Designing a minibinder against T cell receptor alpha variable 26-1

How can a small protein cover a beta sheet where aromatic and aliphatic side chains lie among polar and charged ones? Burying the first kind is usually favorable, while the second kind needs new partners for the water it gives up. Human T cell receptor alpha variable 26-1 poses this problem to a 91-residue minibinder. All structures and outcomes here come from a structure prediction model, and real binding may differ.

Target sequence: KTTQPTSMDCAEGRAANLPCNHSTISGNEYVYWYRQIHSQGPQYIIHGLKNNETNEMASLIITEDRKSSTLILPHATLRDTAVYYCIVRV

Starting binder: MAKLVLEKDGRRLWYNPTEDGFWLSFLDEENSEVPLIFRFTKEDGEYTVQVWRLGSDGSVEELSDEEAEEVLKEFLENNPDIAEILKKLLQ

Modelled complex:
């Protein structure tokens, strides 16, 4: 199992794609994304089981075999600069 | 940049430095219900701690100062290897 925090510097309003590998994910485990912005507590972003998800903050793309996923921030700005966490859990 | 500083017995601990301290993020495969997130902030030579639980429904719960102290104490008692890592980080 792999959970990978990722730091992302967002200098301009470009799409940001953050990968996560979770090759040992079980059938009842979800993929969660959170971030830690400096001076603020952790913030939930999105989660999913097997279907792609979209909300106001982000899209989550999960592969058909569920061994990897990608968080997409379609219009990332400096305000999105944070440490991002990909967490696999029930 | 986040750094994995412990991976043992199904436990993972991530360290993220900040300008005024650091974050520790804890995941335990044997207790997979709720990750624990700690933020240590140094002001005037002293560290304070904040603790969050990340719920299964996507919620984020910040613990009160009293609960945070109790949770940190129990966490370190249950994870003496992490307690040694924390001692080094607080120096």
């Amino acid at each position: 199992k792999t959970t990978q925090p990722t730091s992302m510097d967002c200098a301009e309003g470009r799409a940001a794609n953050l990968p996560c590998n979770h090759s040992t994910i079980s059938g009842n485990e979800y993929v969660y994304w959170y971030r830690q912005i400096h001076s603020q507590g952790p913030q939930y972003i999105i989660h999913g089981l097997k279907n792609n998800e979209t909300n106001e903050m982000a899209s989550l793309i999960i592969t058909e075999d569920r061994k990897s996923s990608t968080l997409i921030l379609p219009h990332a700005t400096l305000r999105d600069t944070a440490v991002y966490y990909c967490i696999v859990r029930v | 940049m986040a750094k994995l500083v412990l991976e043992k017995d199904g436990r993972r601990l991530w360290y993220n430095p900040t300008e005024d301290g650091f974050w520790l993020s804890f995941l335990d495969e044997e207790n997979s219900e709720v990750p624990l997130i700690f933020r240590f902030t140094k002001e005037d030579g002293e560290y304070t701690v904040q603790v969050w639980r990340l719920g299964s429904d996507g919620s984020v719960e910040e613990l009160s100062d009293e609960e945070a102290e109790e949770v940190l104490k129990e966490f370190l008692e249950n994870n003496p290897d992490i307690a040694e890592i924390l001692k080094k980080l607080l120096q």

Each design makes swaps in the template, the best binder so far, and is compared with it. Residues belong to the binder unless identified as the target's.

Design 1. What follows from S32D in a loop, with P35F and I37V in strand 4?

Result: The modelled interface improves, and this becomes the template. F35 keeps proline's contacts with target I87 and R89 and adds target Y34. V37 meets target P42 as isoleucine does, while D32 has no steady partner. The ring plausibly covers more nonpolar surface, though its contribution is not isolated.

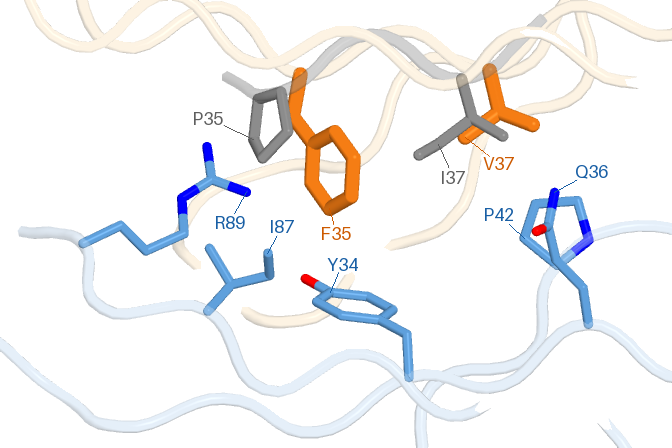
P35F and I37V near target Y34, P42, I87 and R89, with old side chains gray, new ones orange and target residues blue. Each close-up shows one of several predicted models, with close polar atoms joined by dashes; the discussion ignores those that don't recur across predictions.

Design 2. How do the loop swap A2L and the strand 3 swap L27F fare?

Result: There is a slight predicted gain, and both are carried forward. L2 still rests on target P5. Where L27 only grazes target I87, F27 lies against target T3, Y85 and I87. Either larger side chain may help by burying more surface.

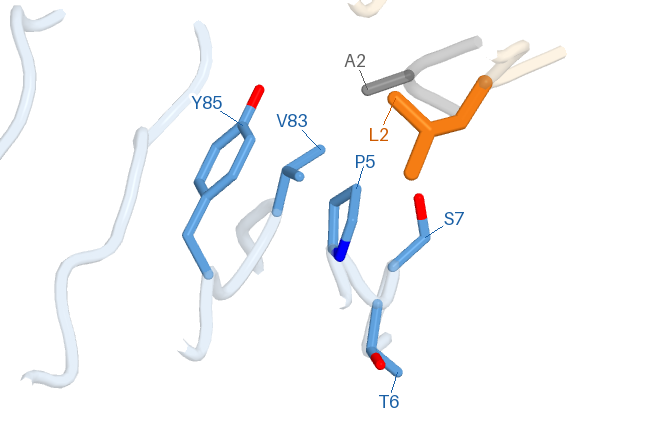
A2L beside target P5, V83 and Y85.

Design 3. What happens when W23Q and F35D make two aromatic positions in strands 3 and 4 polar?

Result: Predicted affinity is probably lower, so the template stays. W23 covers target Q36, Q40 and G41, whereas Q23 hydrogen bonds to target Q36 and Y85. D35 trades contact with target I87 for a salt bridge to target R89. These bonds may not repay the lost packing and the cost of shedding water.

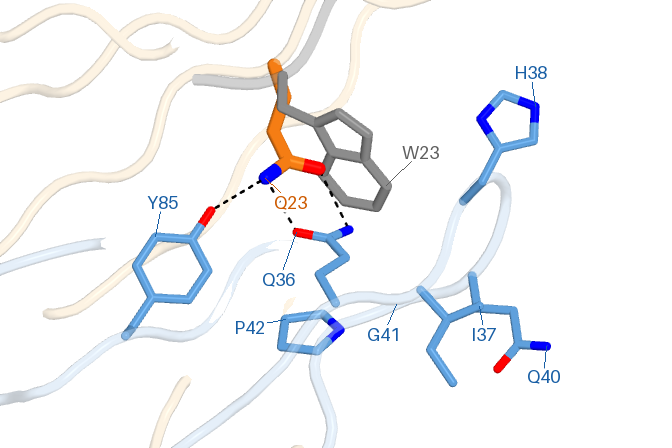
W23Q with target Q36, Q40, G41 and Y85.

Design 4. What comes of W14Y in strand 2 and L54W in strand 5?

Result: The design scores below the template. Y14 retains target P5 and adds target Q4. W54 reaches target Y32 and I87 but gives up leucine's contact with target P42 and its backbone hydrogen bond to target R89. The bulky ring may displace strand 5, although Y14 could share the blame.

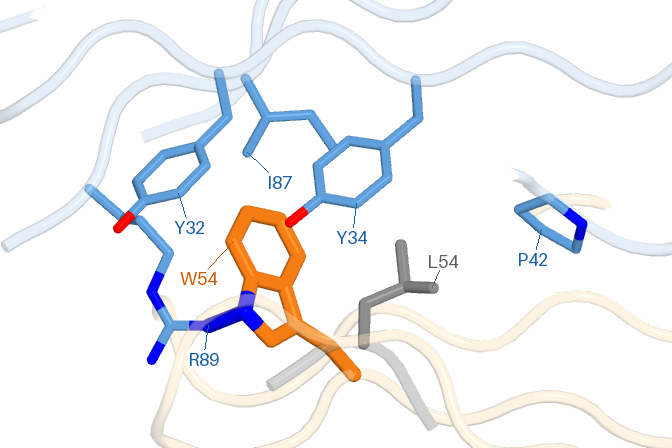
L54W among target Y32, Y34, P42, I87 and R89.

Design 5. How does the binder respond to S56E in strand 5 and G58L in strand 6?

Result: Predicted affinity is about the same, and neither swap is kept. L58 reaches target Y32, Y44 and H47, and the backbone hydrogen bond at position 56 moves from target Y32 to target R89. Meanwhile L54 loses target P42 and R89, so gains and losses may cancel.

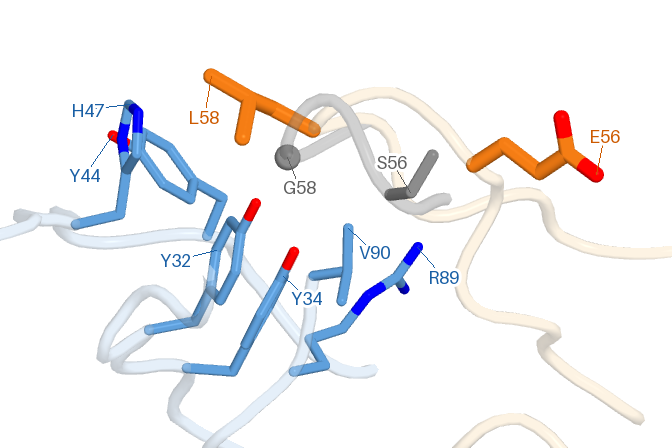
G58L and S56E near target Y32, Y44, H47 and R89.

Design 6. What if the loop takes D32E and strand 4 takes F35S?

Result: The modelled interface deteriorates. E32 forms a salt bridge with target R89 but approaches the like charge of target E29. S35 hydrogen bonds to target R89 and loses the ring's contact with target I87. As in design 3, polar bonds seem a poor substitute for nonpolar cover here.

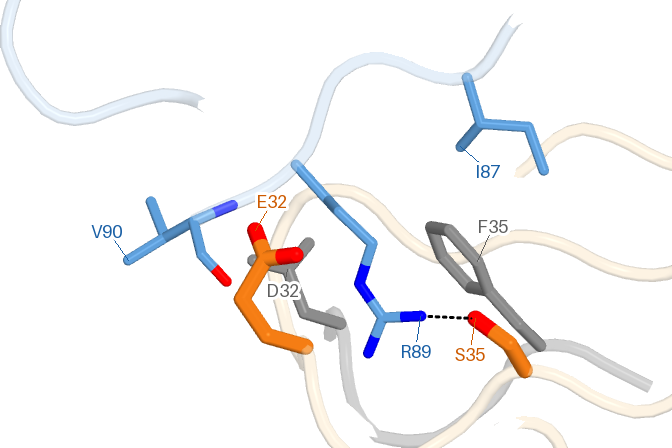
D32E and F35S beside target I87, R89 and V90.

Design 7. What is the effect of R12K in strand 2 with D57G in a loop?

Result: The predicted gain is large, and this is the new template. K12, like arginine, only brushes the target's N terminus. G57 takes over the backbone hydrogen bond from S56 to target Y32, while L2 gains target V83 and F35 regains target Y34. Glycine may let the turn bend more easily, but these modest contact changes do not explain so large an effect.

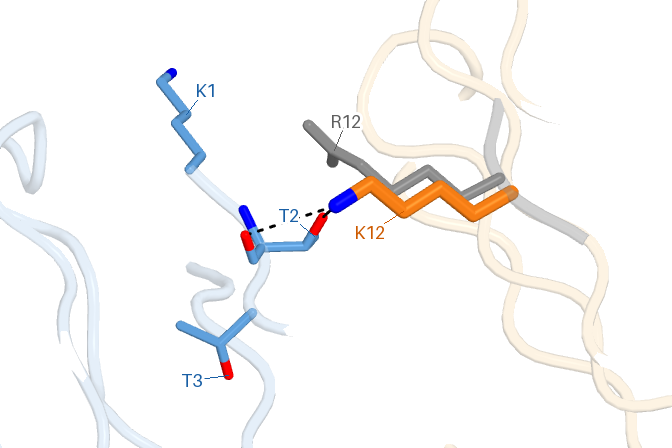
R12K near target K1, T2 and T3.

Design 8. Where does W23N in strand 3 lead, alongside the loop swaps E30D and N31D?

Result: The design scores about level with the template, which stays. N23 keeps target Q36 but lets go of target Q40 and G41. Positions 30 and 31 have no steady partners before or after. New contacts from T18 and E19 to target H38 may offset the missing ring.

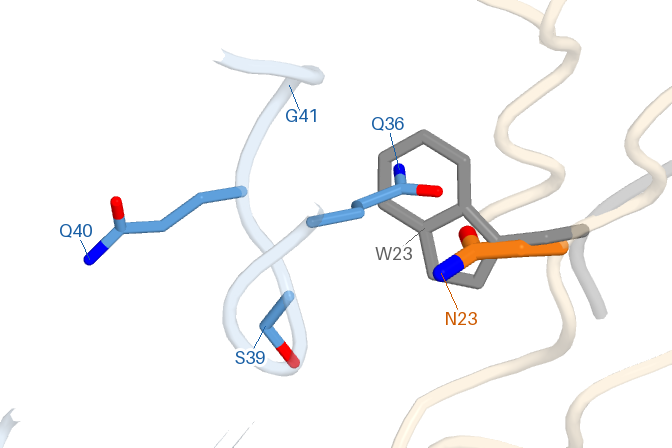
W23N beside target Q36, Q40 and G41.

Design 9. What if W14I and F35L replace rings in strands 2 and 4 with aliphatic side chains?

Result: Predicted affinity hardly moves, and the template is unchanged. I14 holds target P5 but loses target Y85. L35 keeps target I87 and exchanges target Y34 for target R89. Set beside the aspartate and serine variants, this suggests that position 35 needs hydrophobicity more than aromaticity.

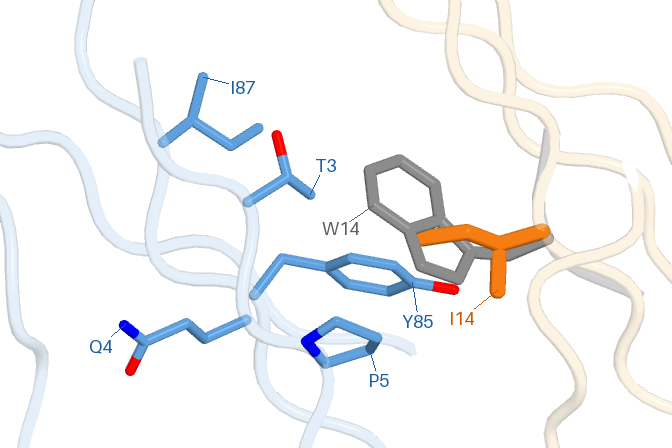
W14I near target P5 and Y85.

Design 10. How do N16E in strand 2 and E33D in a loop affect the complex?

Result: They are predicted to destabilize it. Position 16 stays at the fringe of target Q36 and V83. E33 lies against target R89 and V90 and hydrogen bonds to both, while the shorter D33 scarcely reaches target R89. Either that loss or a new charge near the target's nonpolar V83 could be responsible.

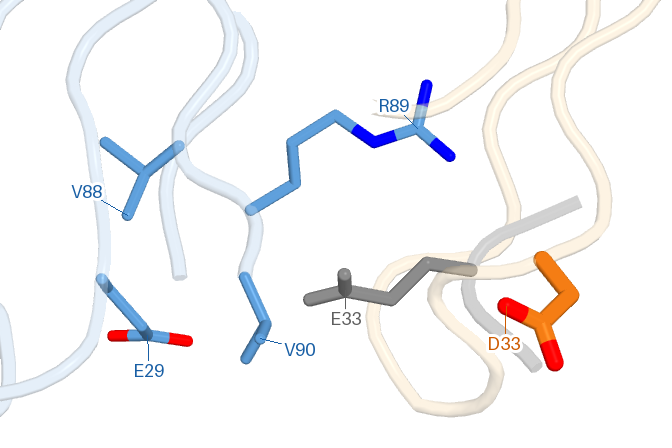
E33D with target E29, R89 and V90.

Design 11. What do F27S, W52I and G58M do in strands 3, 5 and 6?

Result: They bring a large predicted loss. The binder shifts, and position 27 leaves target I87 and R89 for target Q4 and P5. I52 keeps target P42 but loses target G41, while M58 meets target Y44 and H47. Removing two rings at once may take away the packing that seats the sheet.

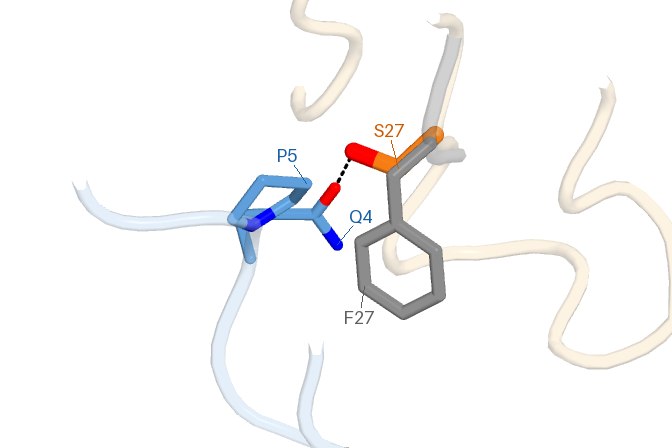
F27S near target Q4 and P5, with the old binder laid onto the new pose.

Design 12. What about W23S and S25F in strand 3, with G55K in strand 5?

Result: There is no clear predicted gain or loss, so the template stands. S23 replaces tryptophan's packing with a hydrogen bond to target Q36. F25 gives up a hydrogen bond to target Y85 but covers target Q36, V83 and Y85. K55 loses glycine's backbone bonds to target Y34 and R89. The new ring may compensate for these losses.

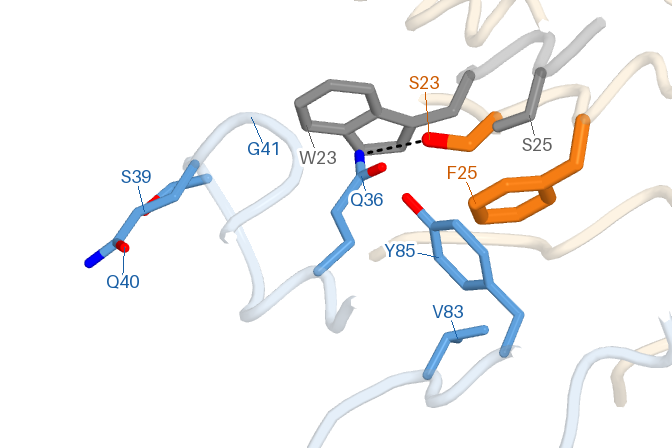
S25F and W23S among target Q36, V83 and Y85.

Design 13. How does reversing the strand 2 swap, K12R, combine with E33D?

Result: Predicted affinity is slightly lower. R12 gains a hydrogen bond to the backbone of target K1, while D33 loses steady contact with target R89 and V90. The small cost with arginine restored hints that G57 supplies much of the gain in design 7.

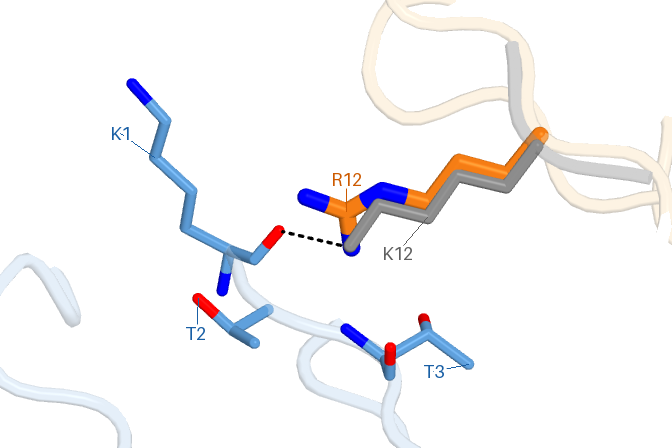
K12R beside target K1, T2 and T3.

Design 14. What follows when W14Y and N16Y put two tyrosines in strand 2?

Result: The modelled interface deteriorates. Y14 keeps target P5 and bonds to the backbone of target T3, but loses target Y85. Y16 settles against target V83, while E33 loses its hold on target R89. Both designs containing W14Y score below their templates, although neither tests it alone.

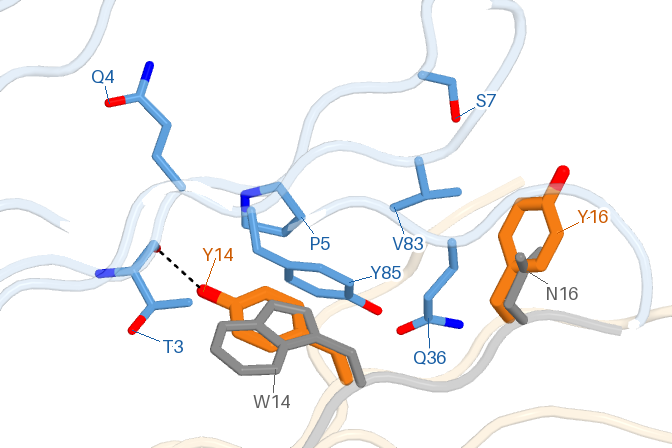
W14Y and N16Y near target T3, P5, V83 and Y85.

Design 15. What happens when S25A in strand 3 accompanies E33D?

Result: Predicted affinity holds roughly steady, and the swaps are set aside. A25 still touches target Y85 without serine's hydrogen bond, suggesting that the hydroxyl is dispensable. This time D33 preserves the hydrogen bonds to target R89 and V90.

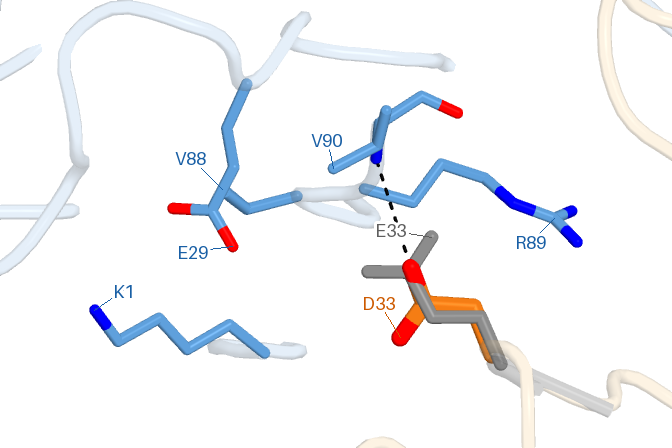
E33D beside target E29, R89 and V90.

Design 16. How does W23N fare when paired with E33D?

Result: The design roughly ties with the template, which remains. N23 again keeps only target Q36, with T18 and E19 reaching target H38. D33 largely loses its contacts without an overall penalty, which casts some suspicion on N16E in design 10.

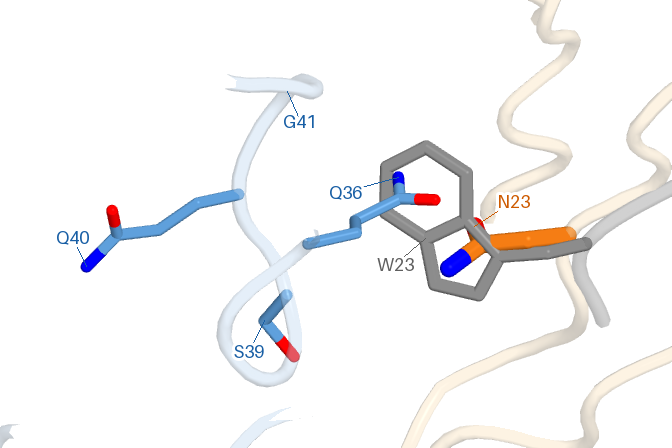
W23N with target Q36, S39, Q40 and G41.

Design 17. What is the effect of R39S in strand 4 and W52D in strand 5?

Result: The pair is predicted to destabilize the complex. Binder position 39 trades contact with target S39 for a hydrogen bond to target Q36. D52 stays on target P42 but loses target G41, and W23 slips off target Q40 and G41. A carboxylate probably suits the target's proline ring poorly, though R39S may contribute.

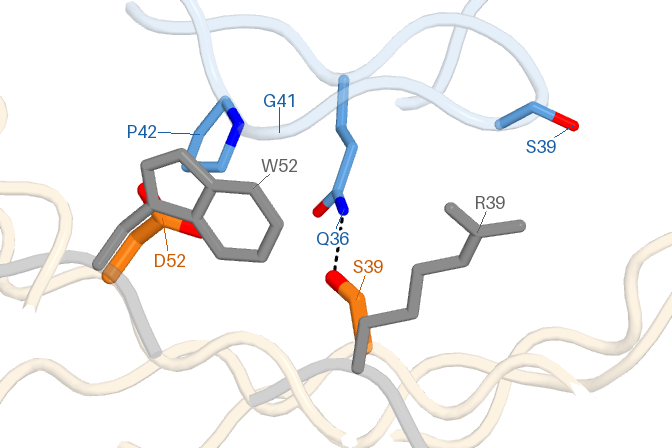
W52D and R39S near target Q36, S39, G41 and P42.

The best overall is design 7, which carries A2L, R12K, L27F, S32D, P35F, I37V and D57G. It scores far above the starting binder, and its interface is predicted with moderate confidence.

Final binder: MLKLVLEKDGRKLWYNPTEDGFWLSFFDEENDEVFLVFRFTKEDGEYTVQVWRLGSGGSVEELSDEEAEEVLKEFLENNPDIAEILKKLLQ

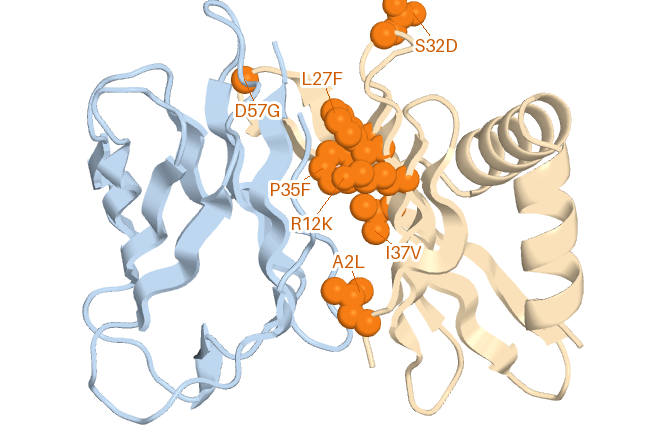
The final complex, with the target pale blue, the binder pale orange and side chains that differ from the start as orange spheres.

The predictions favor a sheet that lays nonpolar side chains across target Y34, P42 and I87, although every design combines swaps and the preferences of single positions are inferred. They favor phenylalanine at 27, phenylalanine or leucine at 35, tryptophan at 52 over target G41 and P42, and leucine at 54. At the edges, they favor L2 near target P5, glycine at 57 with its backbone bonded to target Y32, and, less clearly, glutamate at 33 beside target R89 and V90. Positions 23 and 25 accept several sizes, depending on the accompanying swaps.

The predictions argue against small polar residues at 27, 35 or 52, and more tentatively against tyrosine at 14, glutamate at 16 and tryptophan at 54. On this target, they do not reward giving up central nonpolar packing for an extra hydrogen bond or salt bridge.